A glutamine on a surface loop stood at the centre of this site on the small subunit of Escherichia coli nitrite reductase (NADH). Both chains of the starting antibody Fv reached it, surrounding it with aromatic rings and hydrogen bonding to its backbone.

Target: MSQWKDICKIDDILPETGVCALLGDEQVAIFRPYHSDQVFAISNIDPFFESSVLSRGLIAEHQGELWVASPLKKQRFRLSDGLCMEDEQFSVKHYEARVKDGVVQLRG

Starting Fv: VH: EVQLVESGGGLVQPGGSLRLSCAASGFTLSKDNMNWVRQAPGKGLEWVSWINFSGYPIYYADSVKGRFTISRDNAKNSLSLQMNSLRDEDTAVYYCARAQTRPYKPEVGVWGQGTTVTVSS VL: DIQMTQSPSSVSASVGDRVTITCRASQGIDSKLAWYQQKPGKAPKFLIYAADKLQSGVPSRFSGSGSGTDFTLTISSLQPEDFATYYCLQYKSFPFTFGGGTKVEIK

Computed backbone of the complex, before any changes:
Amino acid sequence: MSQWKDICKIDDILPETGVCALLGDEQVAIFRPYHSDQVFAISNIDPFFESSVLSRGLIAEHQGELWVASPLKKQRFRLSDGLCMEDEQFSVKHYEARVKDGVVQLRG
Amino acid sequence: EVQLVESGGGLVQPGGSLRLSCAASGFTLSKDNMNWVRQAPGKGLEWVSWINFSGYPIYYADSVKGRFTISRDNAKNSLSLQMNSLRDEDTAVYYCARAQTRPYKPEVGVWGQGTTVTVSS
Amino acid sequence: DIQMTQSPSSVSASVGDRVTITCRASQGIDSKLAWYQQKPGKAPKFLIYAADKLQSGVPSRFSGSGSGTDFTLTISSLQPEDFATYYCLQYKSFPFTFGGGTKVEIK
Repeated sequence: MSQWKDICKIDDILPETGVCALLGDEQVAIFRPYHSDQVFAISNIDPFFESSVLSRGLIAEHQGELWVASPLKKQRFRLSDGLCMEDEQFSVKHYEARVKDGVVQLRG
Repeated sequence: EVQLVESGGGLVQPGGSLRLSCAASGFTLSKDNMNWVRQAPGKGLEWVSWINFSGYPIYYADSVKGRFTISRDNAKNSLSLQMNSLRDEDTAVYYCARAQTRPYKPEVGVWGQGTTVTVSS
Repeated sequence: DIQMTQSPSSVSASVGDRVTITCRASQGIDSKLAWYQQKPGKAPKFLIYAADKLQSGVPSRFSGSGSGTDFTLTISSLQPEDFATYYCLQYKSFPFTFGGGTKVEIK
């Protein structure tokens, strides 16, 4: 059974931004798109370049869903499940994420 | 040297189950998208399933959807195919394969040697 | 689903001949097409990816061309080791689909 792991406080993530954190050996991008406790987590690795950059990407809404555009070549990854808009074969890992008692938790 | 070696094939009755394994050596499997492909005796190649390097998304051919489950085990550097509710038409040689699909980092595509599954009524 | 129509189904040729094999996709697949070689009793081998790019170690007599829906594999001067069955695969969209194969036989 996967366990929830404490990562950081929600106040460590500015609204409309993302941060990179470690879950074991995995680099995970955690996004806080709104002025709320809603968070999303996907791999921080841009799969086209194998570079840890997605937390630095631009968050955008498209047809009612949230995406992050990679800073490298602007491929877009859906925050809810990691789907790559431009090529689903390069979709990235999605992590379960929640805020409990002001603490961001991941489960992978 | 990049290698893929399948195992777990055998003779099974209809309705039975088998679990195929694919062991990778010479590369880290957890960084690659992987396929299962099969070939029935005297027939062409048929794509069976695909798994993203991170484990999601996963896709299946309609002919196996709901019966087969692809998975990966990063600790063992291996790929698996759990096959349930086997049918006569599932008789084939099963290959695991790494396709060369990465647009900015070319890599060598490779097929395993195959493992034979025979579903005999 | 994208259907791949491969032709011819077989060809008889002599060593030194130029051999051309075609695949046609039922929908546009950009350049997301691969070619494979398979000898009897053996696993397939990668030849070409992205329609026209040779995999490392593949002899230069093999070449691929095409984009969109029409693709060609060419063997410029057939060698004895080239007698095999050749398959195309589209990998643009799921499910991935193979062509029916082309058996190249010695004349």

All structures and outcomes described here were predicted by a model, and none was measured. Numbering is sequential along each chain. Antibody residues are marked heavy or light, and unmarked ones, such as that glutamine, Q89, belong to the target. Each mutant was compared with its parent, the best design up to that point.

## Light F94K

Lysine replaced light F94, whose ring rested against Q89. Predicted binding was far weaker, and the swap was dropped. The mutant could not be placed reliably on the target, which suggested that a flexible, charged side chain was a poor substitute for the flat ring.

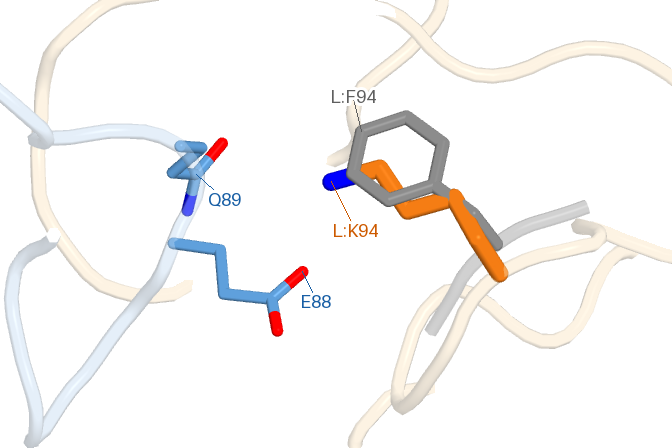
Light F94K is shown beside E88 and Q89, with the old side chain gray, the new one orange and the target's residues blue. These views use one predicted model apiece and draw its polar contacts as dashes; the description keeps to bonds found in a majority of the models.

## Heavy P57W

Heavy P57, which only grazed E88 and S91, became tryptophan. Predicted affinity was far higher, and this mutant became the parent. The tryptophan lay against D81, G82, L83 and S91 and hydrogen bonded to the V92 backbone, while heavy Y56 gained contact with K93 and H94. Covering this surface probably outweighed the hydrogen bonds lost by heavy N52 and heavy Y59.

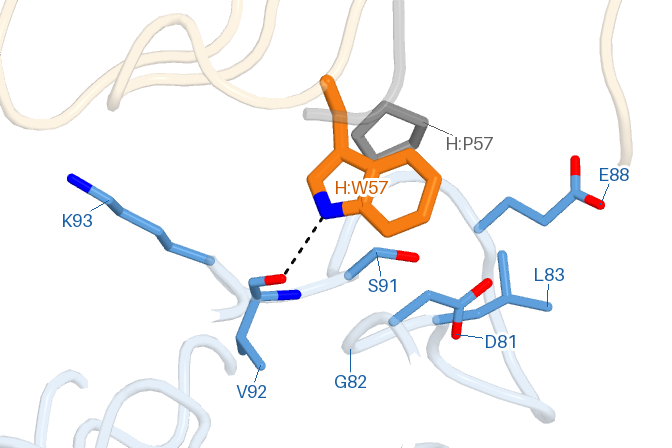
Heavy P57W is shown with D81, G82, L83, S91 and V92.

## Heavy Q100N and heavy K105N

Asparagines replaced heavy Q100, which hydrogen bonded to Q89 and touched F90, and heavy K105, which touched F49 and formed a salt bridge with E50. Predicted binding was essentially unchanged, and the parent stayed. Neither asparagine held a steady contact, but a new hydrogen bond from heavy T101 to Q89 may have compensated.

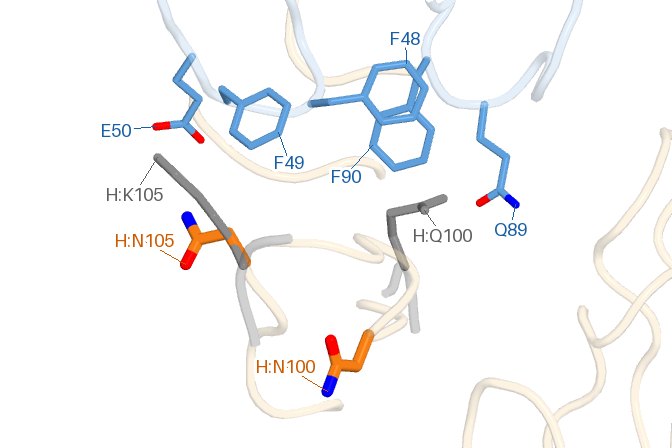
Heavy Q100N and heavy K105N appear with F49, E50, Q89 and F90.

## Heavy Y56S and heavy Q100W

Heavy Y56, lying against K93 and H94, became serine, while heavy Q100, the partner of Q89 and F90, became tryptophan. Predicted binding was probably reduced, and neither swap was kept. The serine touched only K93, the tryptophan found no lasting contact, and heavy R102 lost its salt bridge to E50. Either swap could have been responsible.

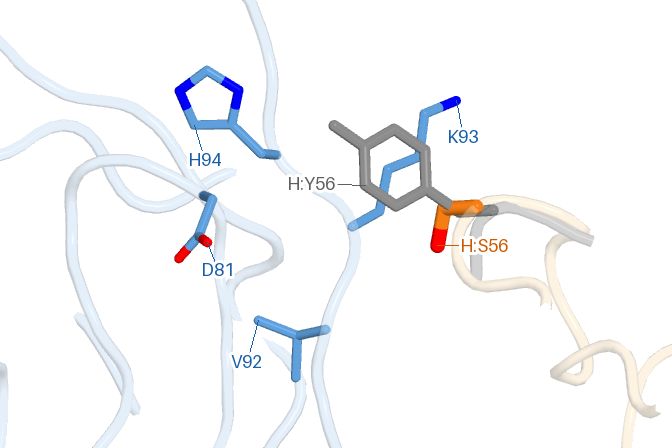
Heavy Y56S appears with K93 and H94.

## Heavy Y56D and heavy W57N

Aspartate replaced heavy Y56 beside K93 and H94, and asparagine replaced heavy W57, which contacted D81 through L83, S91 and V92. Predicted affinity was far lower, so the parent stood. No dependable arrangement of the complex emerged. Small polar groups presumably could not cover the same surface as the rings, though their separate effects were unresolved.

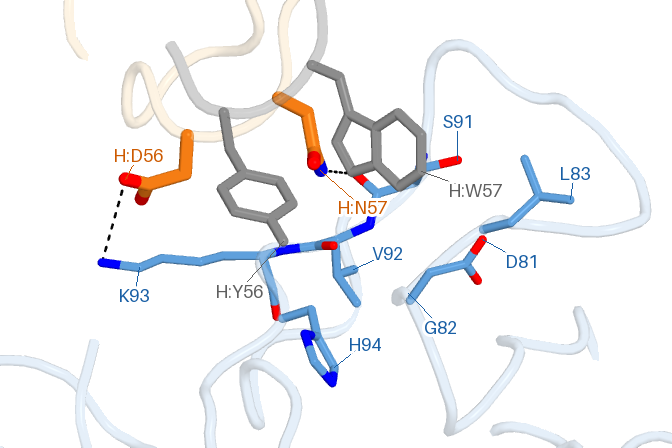
Heavy Y56D and heavy W57N are drawn with D81 through L83 and S91 through H94.

## Heavy K105N and light Y91L

Heavy K105, the contact for F49 and E50, became asparagine, and light Y91, whose backbone hydrogen bonded to Q89, became leucine. Predicted binding was improved, and both swaps were carried forward. The leucine kept the backbone bond, while the asparagine had no steady partner. These contacts did not explain the gain.

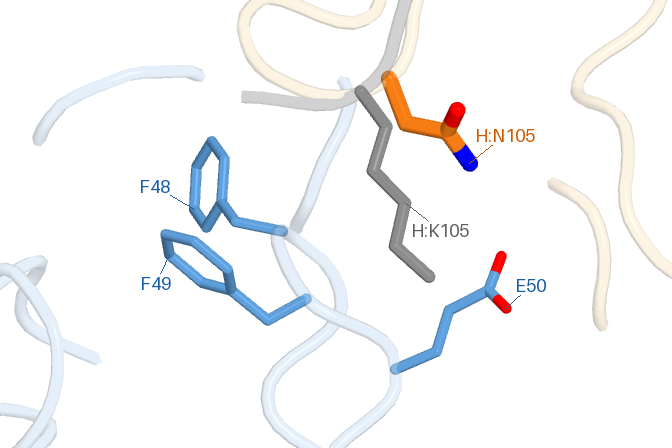
Heavy K105N is drawn with F48, F49 and E50.

## Light L91Y

Light L91, bonded to Q89 through its backbone, reverted to tyrosine. The swap was predicted to be harmless but was not adopted. The bond persisted, as it needs no particular side chain. Since leucine and tyrosine fared alike, the preceding gain probably came from heavy K105N.

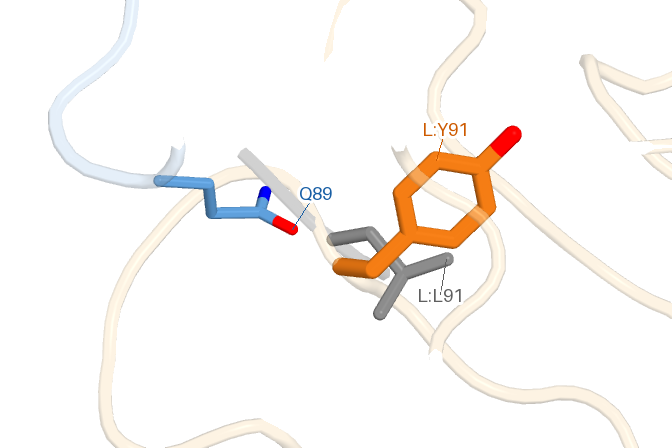
Light L91Y is shown beside Q89.

## Heavy T101I

Isoleucine replaced heavy T101, which leaned on Q89. Predicted binding was slightly weaker, and threonine stayed. The isoleucine made no stable contact, and heavy P103 lost touch with F48 and F90. The bulkier, nonpolar side chain may have shifted the heavy CDR3 loop.

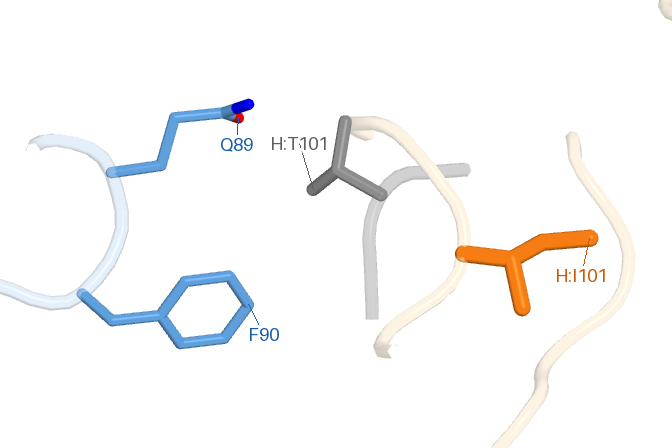
Heavy T101I appears with Q89 and F90.

## Heavy Y104F

Heavy Y104, which lay against F48, F49 and K73 and hydrogen bonded to Q75, became phenylalanine. With predicted binding about the same, the parent was retained. The ring still met F48 and F49 but no longer K73 or Q75, so the hydroxyl apparently added little.

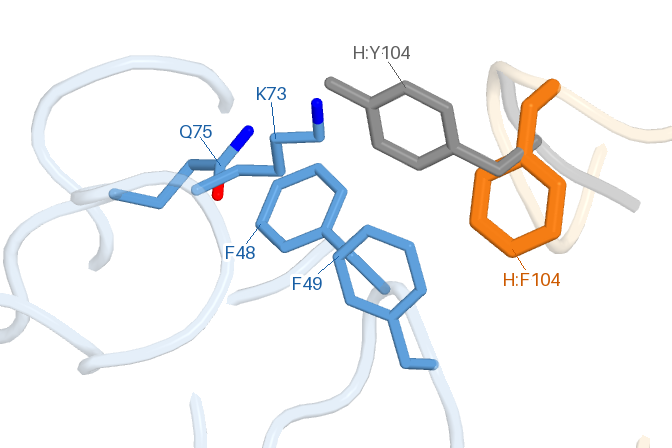
Heavy Y104F is shown with F48, F49, K73 and Q75.

## Heavy N33P and heavy Y104P

Prolines replaced heavy N33, which hydrogen bonded to the Q89 backbone, and heavy Y104, which contacted F48, F49, K73 and Q75. Predicted affinity was lower, and the pair was discarded. Neither proline engaged the target steadily, and heavy R102 and heavy P103 both lost contact with F90. Proline restricts the backbone and may have distorted either loop.

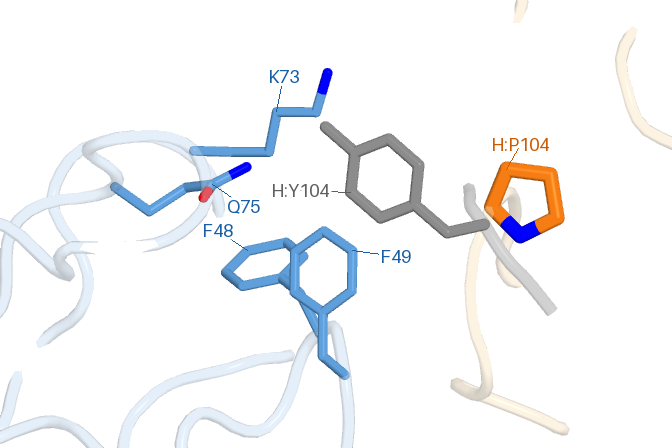
Heavy Y104P is drawn with F48, F49, K73 and Q75.

## Light F96S

Light F96, one of the rings around Q89, shrank to serine. Predicted binding was roughly unchanged, and the parent stayed. The serine had no steady contact, but heavy Q100 picked up Q89 and F90, perhaps offsetting the loss.

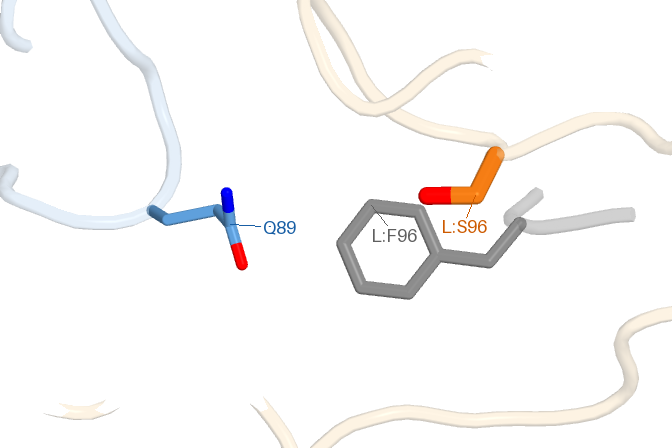
Light F96S appears beside Q89.

## Light L91N

Asparagine replaced light L91, which held Q89 by a backbone hydrogen bond. The swap was predicted to be slightly helpful, giving a new parent. That bond remained, and heavy Q100 gained a hydrogen bond to Q89 and contact with F90, although heavy N33 and light K32 lost bonds to the target's backbone. The small benefit was probably indirect.

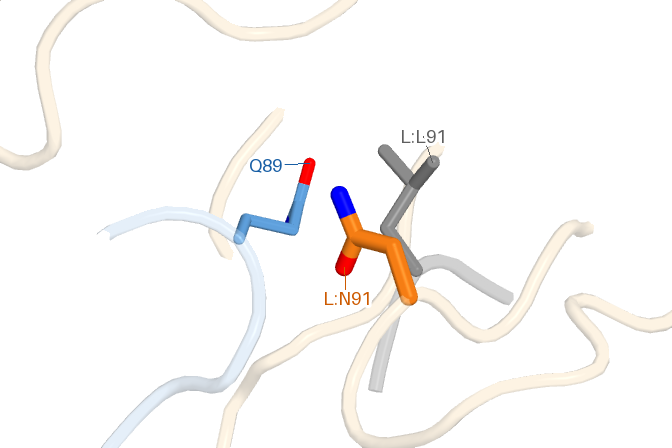
Light L91N is drawn beside Q89.

## Heavy Y104S

Heavy Y104, now touching F48 and F49 and bonded to Q75, became serine. Predicted affinity hardly moved, and tyrosine was retained. The serine made no lasting contact, while heavy R102 settled against E50. Even the ring seemed dispensable, despite its aromatic neighbours.

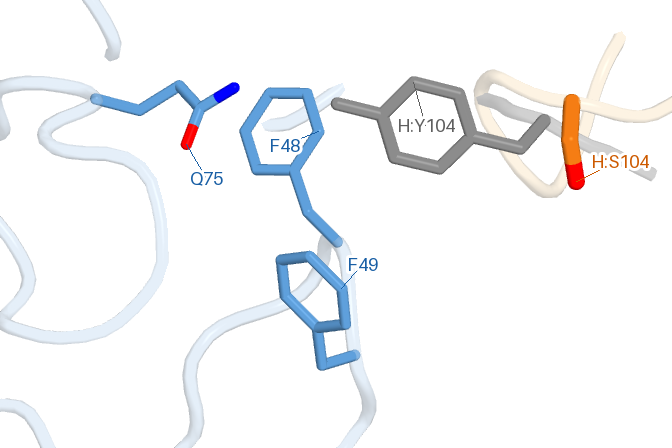
Heavy Y104S is shown with F48, F49 and Q75.

## Heavy W57F

Phenylalanine replaced heavy W57, which covered D81, G82, L83, S91 and V92 and hydrogen bonded to the V92 backbone. Predicted binding was greatly reduced, and the swap was rejected. The model found no convincing placement for the mutant. Aromatic character alone appeared insufficient, since phenylalanine lacks both the breadth of the indole and its NH donor.

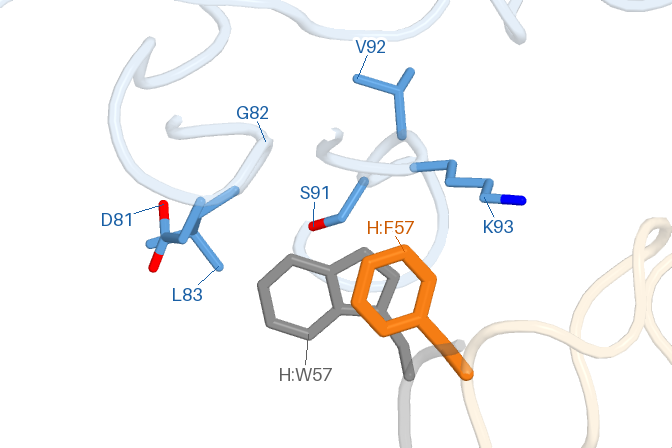
Heavy W57F appears with D81, G82, L83, S91 and V92.

## Heavy Y104F revisited

Heavy Y104, in contact with F48, F49 and Q75, became phenylalanine in the current parent. The swap was again predicted to be harmless and was not kept. The ring stayed on F48 and F49, further evidence that the bond to Q75 mattered little.

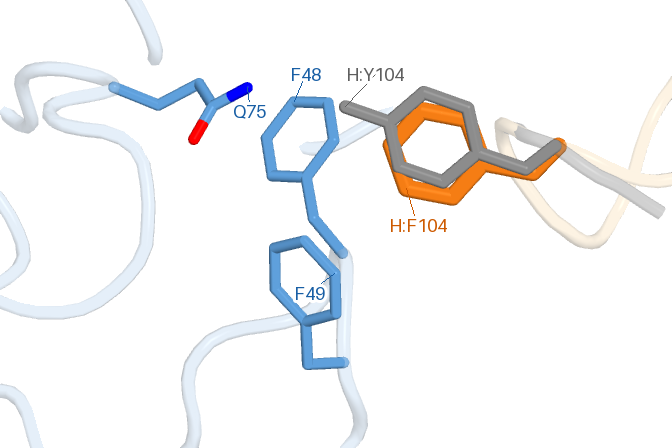
Heavy Y104F is drawn with F48, F49 and Q75.

## Light K32N

Light K32, which formed a salt bridge with D87, became asparagine. Predicted binding was weaker, so lysine stayed. The asparagine hydrogen bonded to D87, and heavy Y104 lost contact with F49. A neutral amide probably could not replace a positive charge beside this acidic stretch.

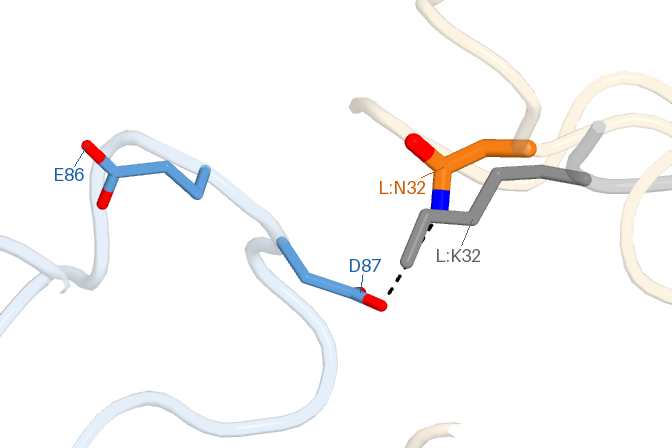
Light K32N is shown with E86 and D87.

## Light K32S

Serine replaced light K32, the charged partner of D87. Predicted affinity was slightly lower, and the parent stood. The serine had no steady contact, and heavy Y104 again left F49. Loss of the charge was a plausible cost in both mutants, but the contacts did not explain why serine was milder.

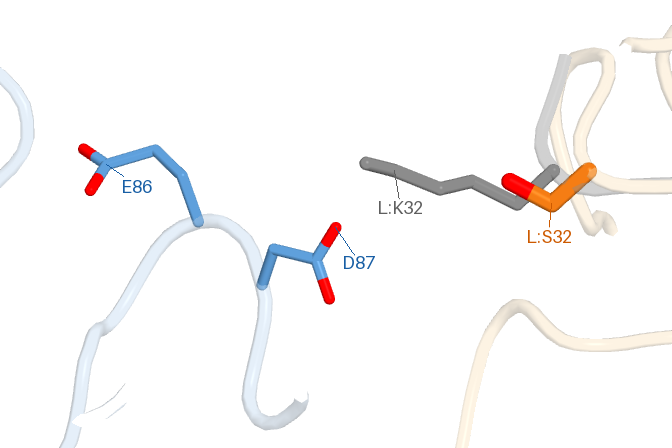
Light K32S appears with E86 and D87.

## Light F96S revisited

Light F96, still against Q89, became serine, this time alongside light N91. Predicted binding was slightly reduced, and the swap was dropped. The serine only brushed Q89, and although heavy K31 gained a salt bridge to E50, heavy Q100 lost Q89 and F90. Those contacts had been gained when this swap was neutral, which may account for the difference.

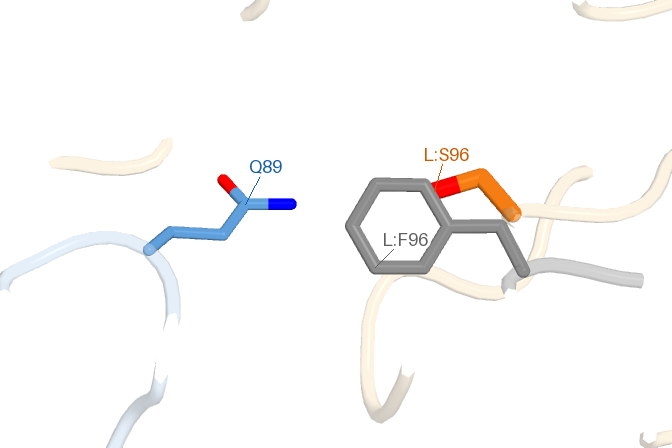
Light F96S is shown beside Q89.

## What the predictions favored

The best design carried heavy P57W, heavy K105N and light Y91N. Its interface was modelled with confidence, and its predicted binding was far stronger than that of the starting Fv.

Final Fv: VH: EVQLVESGGGLVQPGGSLRLSCAASGFTLSKDNMNWVRQAPGKGLEWVSWINFSGYWIYYADSVKGRFTISRDNAKNSLSLQMNSLRDEDTAVYYCARAQTRPYNPEVGVWGQGTTVTVSS VL: DIQMTQSPSSVSASVGDRVTITCRASQGIDSKLAWYQQKPGKAPKFLIYAADKLQSGVPSRFSGSGSGTDFTLTISSLQPEDFATYYCLQNKSFPFTFGGGTKVEIK

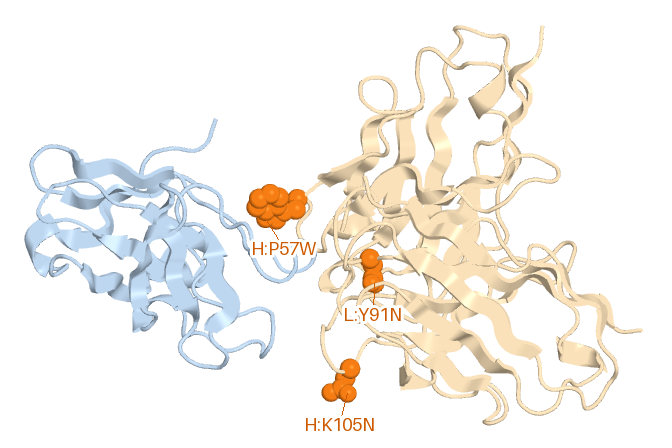
The whole final complex is shown with the target pale blue, the binder pale orange and the side chains that differ from the start as orange spheres.

Above all, the predictions favored tryptophan at heavy 57, spanning D81 through L83, S91 and V92 and bonding to the target's backbone, with heavy Y56 alongside on K93 and H94. They also favored a positive charge at light 32, facing D87, and rings around Q89. There light F94 seemed important, light F96 mattered modestly at most, and heavy W50 went untested.

Asparagine appeared preferable to lysine at heavy 105, despite the lost salt bridge, and had a slight edge at light 91, which bonded through its backbone. Heavy 104 accepted tyrosine, phenylalanine or serine. The predictions argued against smaller residues at heavy 57, lysine at light 94, short neutral side chains at light 32, the paired prolines at heavy 33 and 104 and, more mildly, isoleucine at heavy 101.